User: The target is chalcone-flavanone isomerase from Planctomycetota.

Target sequence: MLRRVLLCFFMFASIASTVHAEMGSQLKIGEQVLQLNGAGVRTKTFVQIYESGLYLQTPTQNAKAVLDGDELMAIRVRITSGFVNRASLVASLQEGLAQSTNGKPETLARETEQLQQALRDEVKKNDVFDFVYVPNKGLHVLKNGKVQGMIPGLAFKQALFGVWLSDSPVDKELRQAMLAGKHSSY

Starting minibinder: MSDREFTEEEKRLIKRFMKAAKRLPEKKRRKYQKAFMKRLIASESPKKREELAEWLRQFLEKYEKEQ

A model of the two together, with the target as the first chain:
């Protein structure tokens, strides 16, 4: 068969296996459909923390085009560790924002506060967060498909997506996986 | 500039912790593994990685005294 890709679907030909990084090939936002550009797993010394994927209208391997693009796109994060909670997720994003703003996170303090409010609820294993940038509106934070808040401005989207996609990302191999383009083996 | 990878010393400390924690009684093992996981998840910067490394050194020093 095909690759293990078809296992996600199945219903029938499923084979019991270890958990893998799994991201659906498409993400629907209203009437628009985004394609998975690439996905991977955030790990720390053999420990899987979450998986994340980049969803775009047109595939690319160009990080700058994604960061600077004022067009519909999204990053999906699925929590895979039961040790991740709200406080640790918020702290992780704040640390990433400090790096993606070159050590000047205060330049986006208002927006960072809005992000914290959007992440106010309890976080559990298998929760799915979608960070959806909508041109002319801003970054929408969804939790399990429900809107939790919106943070205006392209600058904040650049900083937040930069956590994964900048030249100083949280996880270099994850960045490469998210920027693989649709030819990735996901 | 942030280094996202653990140093070789940090990796050695983590491996020693994991080996030592397996030898602890179940209640104590769960306590230390939970504390380790929280710190590991928070280790997004060199400063936080050093805080984890110091916590690991303190655990190992105590564990070795009790052996």
């Amino acid at each position: 068969m095909l690759r293990r890709v078809l296992l996600c679907f199945f219903m029938f030909a499923s084979i019991a296996s270890t958990v893998h990084a799994e991201m659906g090939s498409q993400l629907k936002i209203g009437e628009q459909v985004l394609q998975l550009n690439g996905a991977g797993v955030r790990t720390k010394t053999f420990v899987q923390i979450y998986e994340s994927g980049l969803y775009l209208q047109t595939p690319t391997q160009n990080a700058k085009a994604v960061l600077d693009g004022d067009e519909l796109m999204a990053i999906r994060v699925r929590i895979t560790s039961g040790f991740v909670n709200r406080a640790s997720l918020v702290a992780s994003l704040q640390e990433g924002l400090a790096q993606s703003t070159n050590g000047k996170p205060e330049t986006l303090a208002r927006e960072t506060e809005q992000l914290q409010q959007a992440l106010r609820d309890e976080v559990k294993k298998n929760d799915v967060f979608d960070f959806v940038y909508v041109p002319n509106k801003g970054l929408h934070v969804l939790k399990n498909g429900k809107v939790q808040g919106m943070i205006p401005g392209l600058a904040f989207k650049q900083a937040l997506f930069g956590v994964w996609l900048s030249d100083s990302p949280v996880d270099k191999e994850l960045r490469q996986a998210m920027l693989a383009g649709k030819h990735s083996s996901y | 500039m942030s280094d996202r990878e653990f140093t070789e010393e940090e990796k050695r400390l983590i491996k020693r912790f994991m080996k030592a924690a397996k030898r602890l009684p179940e209640k104590k093992r769960r306590k230390y593994q939970k504390a380790f996981m929280k710190r590991l998840i928070a280790s997004e910067s060199p400063k936080k990685r050093e805080e984890l490394a110091e916590w690991l050194r303190q655990f190992l020093e105590k564990y070795e005294k009790e052996q």

Advisor: All structures and binding effects discussed here are computed predictions, not measurements.

User: What does I14L/S43Q do to the binder in the first round?

Advisor: It makes a much poorer predicted binder, so the start remains the baseline. I14 in helix 1 grazes the target's T45, and the loop backbone at S43 hydrogen-bonds to the target's K44. The variant has no reliable pose, and neither replacement can be blamed alone.

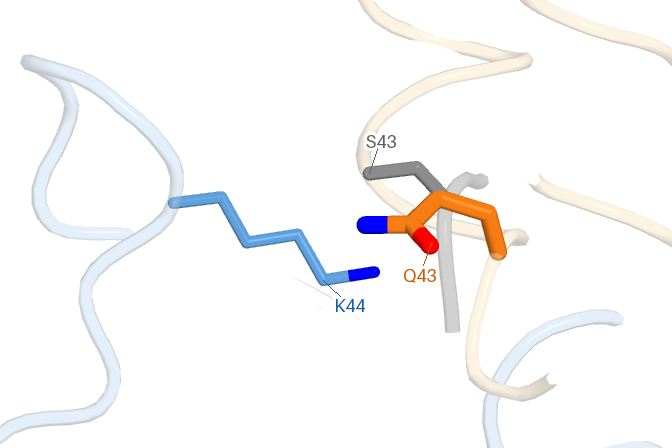
S43Q beside target K44, with the old side chain gray, the new one orange and target residues blue. Each close-up shows one of several predicted models, with close polar atoms joined by dashes; the text follows the consensus of the predictions, so the two can differ.

User: What about K15V/S43Y?

Advisor: The predicted effect is strongly negative. K15 in helix 1 has no stable target contact, which suggests trouble fitting tyrosine near the target's K44, but the variant cannot be placed well enough to tell.

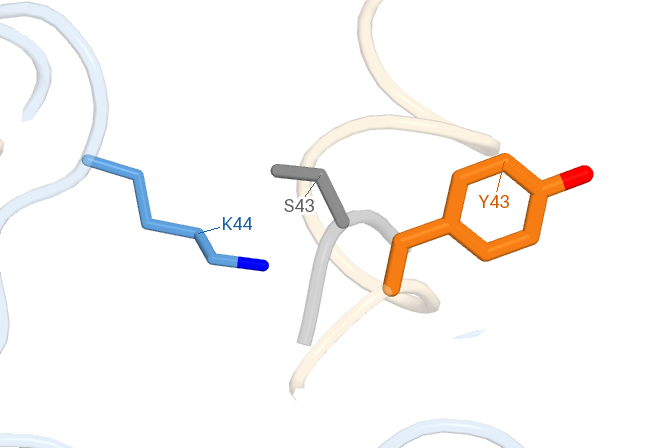
S43Y beside target K44.

User: And R4I?

Advisor: It is expected to hurt. R4, in the opening loop, lies against the target's P169 and V170 and hydrogen-bonds to the P169 backbone. An isoleucine side chain cannot make that bond, and the pose becomes uncertain.

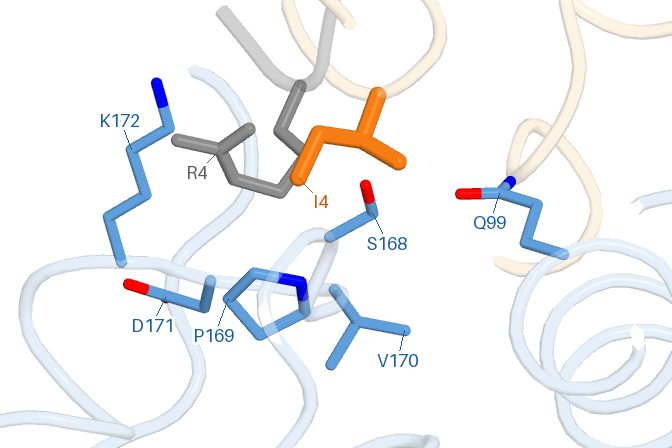
R4I with target P169, V170 and their neighbors.

User: How does S43F/E44N fare?

Advisor: Predicted binding is far poorer, with no dependable pose. The binder's loop residue E44 forms salt bridges with the target's R42 and K44 and a hydrogen bond to its S92. Losing that charge may matter, as may the added bulk at 43.

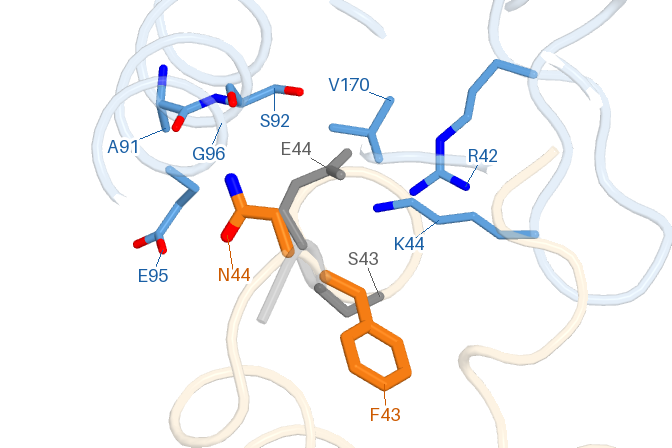
S43F/E44N laid onto the earlier pose, near target R42, K44, S92 and E95.

User: What happens with R4E?

Advisor: The predicted effect is negative, and the placement is unclear. Like isoleucine, glutamate cannot donate arginine's hydrogen bond to the target's P169, a possible reason for both losses.

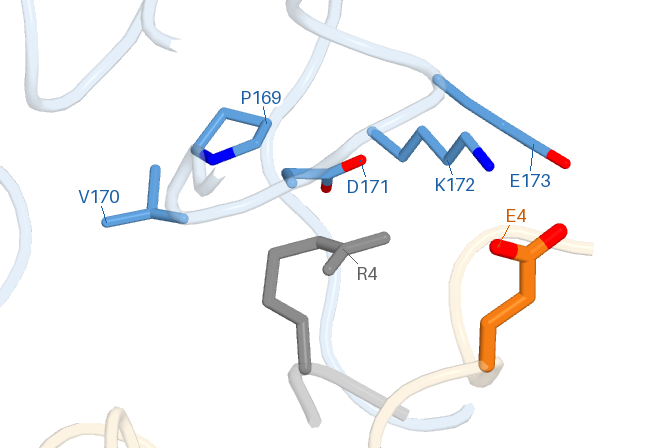
R4E laid onto the earlier pose, near target P169 through E173.

User: And K48N?

Advisor: This is a poorer predicted binder, without a trustworthy pose. K48 in helix 3 only brushes the target's E95, though its positive charge may be useful there.

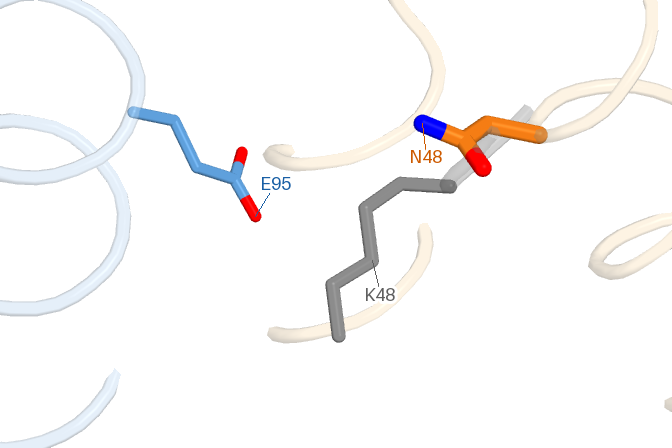
K48N beside target E95.

User: What does L40F do?

Advisor: It is expected to hurt. L40 in helix 2 rests against the target's K44 and V47, its backbone hydrogen-bonding to K44. A rigid ring may fit badly here, but no clear pose emerges to confirm that.

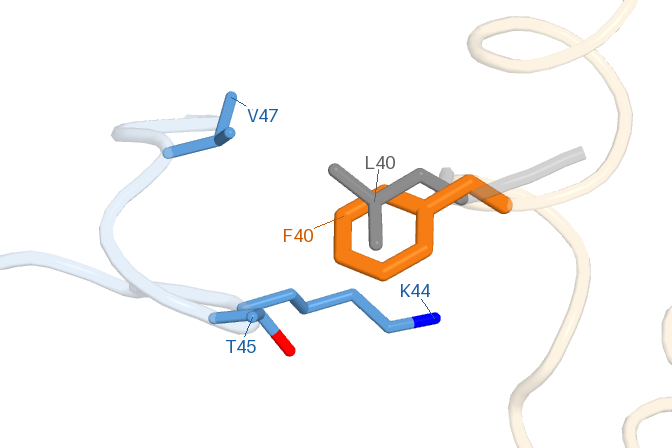
L40F with target K44, T45 and V47.

User: How about K34H/I41L?

Advisor: This is a far better predicted binder and becomes the baseline. Both positions lie in helix 2. H34 keeps lysine's contact with the target's F83 and adds N85. L41 keeps the target's I49, trades F83 and V84 for S88 and S92, and loses a backbone hydrogen bond to K44.

The pose shifts, bringing the binder's K11, I14 and K15 onto the target's F46, while the binder's M37, L40 and E44 each lose a contact. Covering that aromatic ring may explain the gain, which cannot be assigned to either replacement alone.

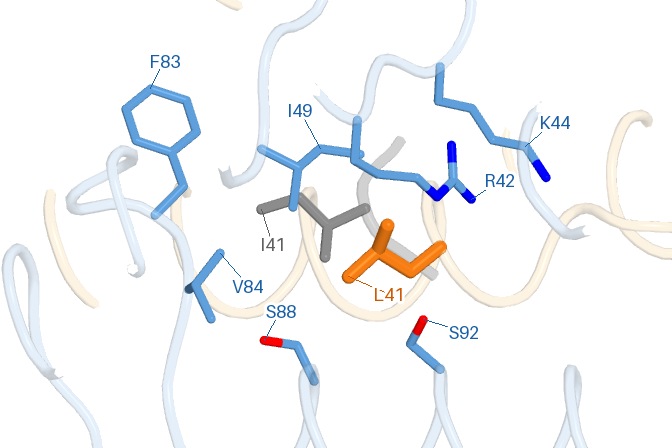
I41L with target I49, F83, V84, S88 and S92.

User: What comes of M18W/S43G?

Advisor: It is expected to hurt badly, leaving no reliable pose. M18 in helix 1 touches the target's F83, where tryptophan may be too large. Glycine could also loosen the loop that bonds to the target's K44.

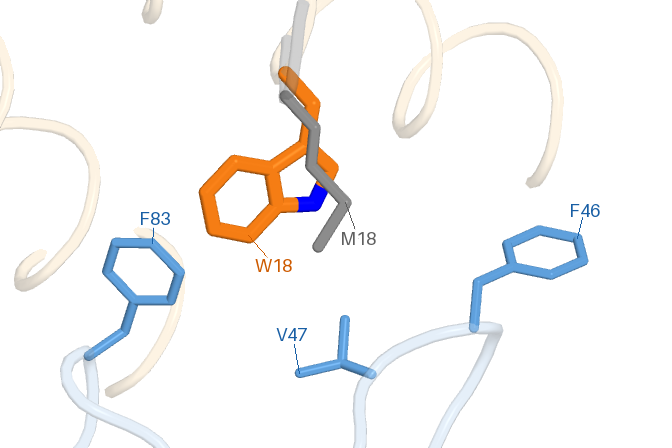
M18W with target F46, V47 and F83.

User: And M18R/H34R?

Advisor: The predicted effect is negative. Position 18 moves from the target's F83 to F46, while R34 keeps F83 but loses N85. The binder's F36 also leaves F83. Thinner nonpolar cover on that ring may outweigh the contacts gained by the binder's K38 and L40.

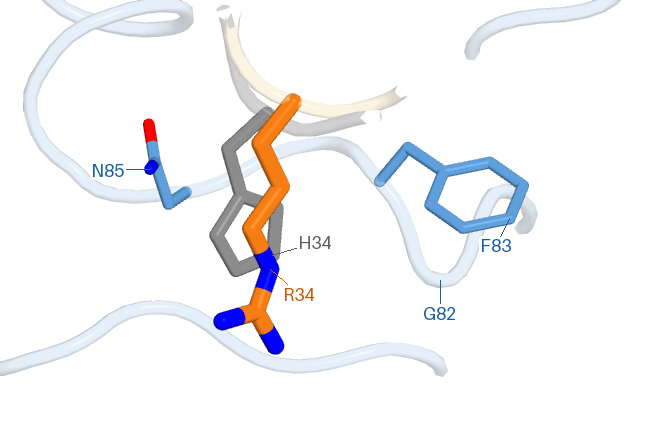
H34R with target G82, F83 and N85.

User: What does K38Y do?

Advisor: It is expected to help, and it joins the baseline. Lysine at this helix 2 position hardly reaches the target's S88, whereas tyrosine lies against A87, S88 and A91. Its broad ring probably suits the surface formed by these small helical residues. The gain comes despite the binder's M1 losing the target's K172.

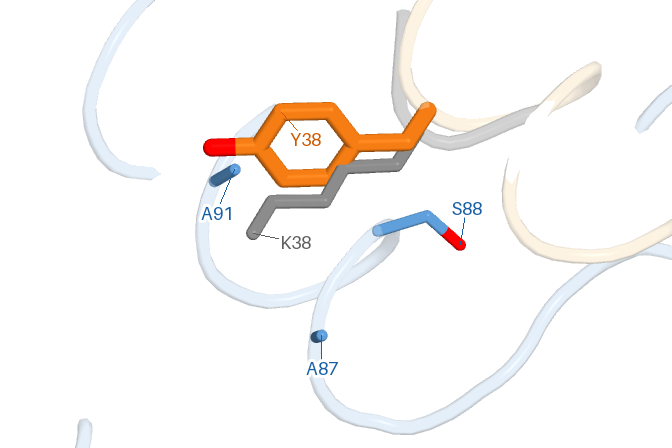
K38Y with target A87, S88 and A91.

User: What about K11F?

Advisor: The result is a poorer predicted binder. Phenylalanine in helix 1 keeps lysine's contact with the target's F46 and adds T45, so the contacts do not explain the loss.

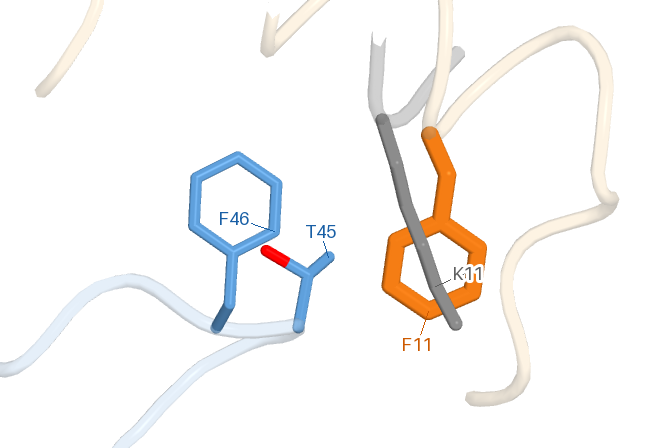
K11F with target T45 and F46.

User: How does the round with K11D/Q33I go?

Advisor: Its predicted effect is negative. D11 exchanges contact with the target's F46 for a hydrogen bond to T45, while position 33 in helix 2 stays on the target's F83. Other hydrogen bonds appear, but the binder's M18 and F36 leave F83, and its H34 leaves N85. The new polar contacts apparently fail to repay the lost packing.

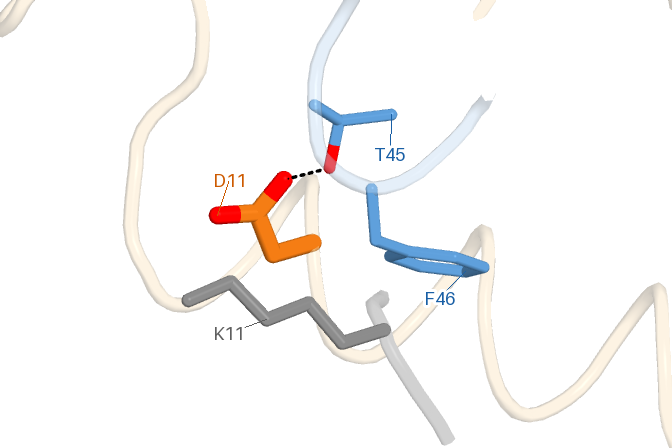
K11D with target T45 and F46.

User: And F6Q/E44L?

Advisor: The pair is expected to hurt. F6 in the opening loop lies against the target's K44 and T45, while glutamine finds no lasting contact. L44 keeps the target's E95 and adds Q99, and the binder's K48 gains a salt bridge with E95. Losing the ring, the negative charge or both may cost more than these additions provide.

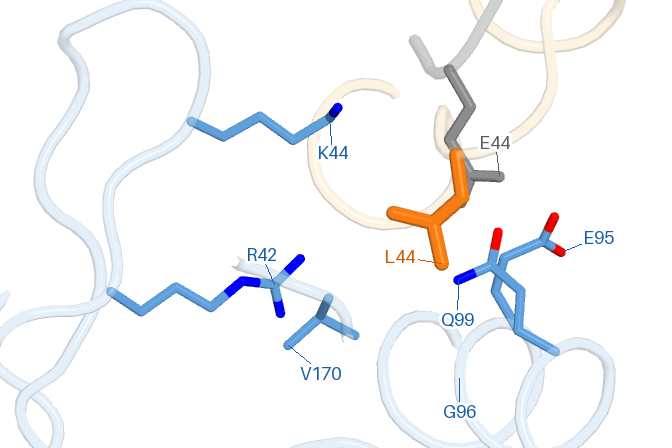
E44L with target R42, K44, E95 and Q99.

User: What does S43A do?

Advisor: Predicted binding is essentially unchanged, so the baseline keeps serine. Alanine preserves the backbone hydrogen bond to the target's K44, suggesting that the hydroxyl is dispensable.

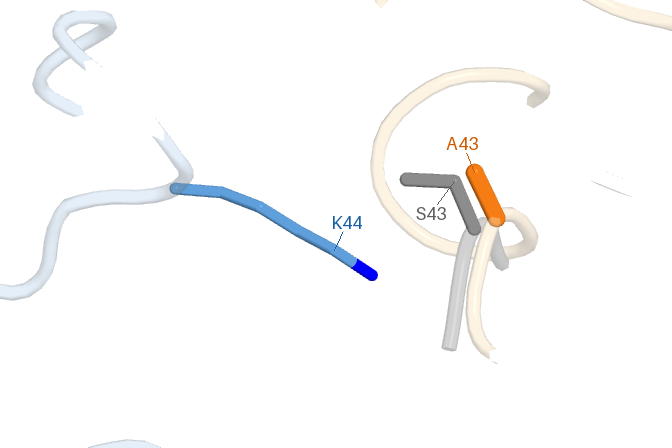
S43A beside target K44.

User: How about D3P/A42T?

Advisor: The predicted effect is positive, and both are carried forward. P3 gives up aspartate's contact with the target's T45. T42 in helix 2 lightly touches the target's A91 and E95, where alanine has no stable contact. The binder's H34 gains a hydrogen bond to the target's G82 backbone, while its S43 loses the bond to K44. Proline may stiffen the opening loop, but the contacts do not settle the cause.

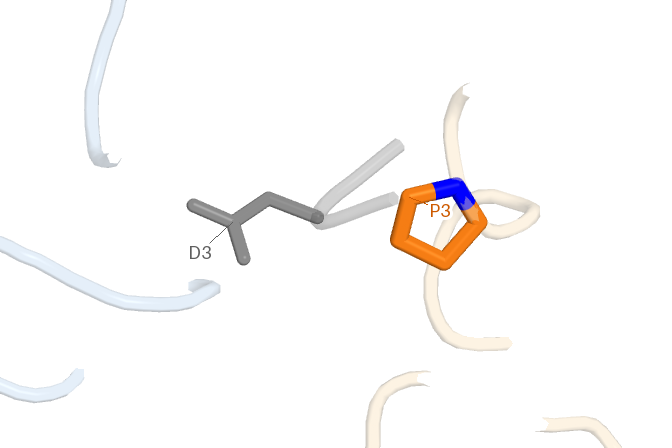
D3P, with the old binder laid onto the new pose and no target residue close enough to draw.

User: Which design is best overall?

Advisor: The one carrying D3P/K34H/K38Y/I41L/A42T, a far better predicted binder than the start, with a confidently modelled interface.

Final sequence: MSPREFTEEEKRLIKRFMKAAKRLPEKKRRKYQHAFMYRLLTSESPKKREELAEWLRQFLEKYEKEQ

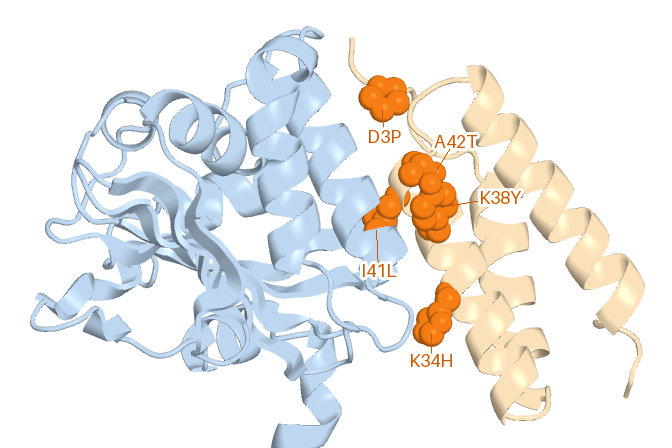
The final complex, with the target pale blue, the binder pale orange and side chains that differ from the start as orange spheres.

User: What does this target want from a binder?

Advisor: The predictions favor covering the target's F46 and F83 with nonpolar surface. The binder's K11, I14 and K15 meet F46, the lysines probably using their long hydrocarbon stems. Its M18, Q33, H34, F36 and M37 surround F83, with histidine also supplying a hydrogen bond. Along the target's helix from A87 to S92, they favor tyrosine at binder position 38 and leucine at 41, the latter introduced only together with H34.

Around the target's K44, the favored design keeps aromatic F6, aliphatic L40 with its backbone hydrogen bond, and acidic E44 for a salt bridge. Serine or alanine suits binder position 43. Larger residues and glycine there appear only in much poorer predicted binders, though always alongside another replacement.

The predictions discourage isoleucine or glutamate at binder position 4, phenylalanine at 11 or 40, asparagine at 48, and changes that uncover the target's F83, even when they add contacts elsewhere.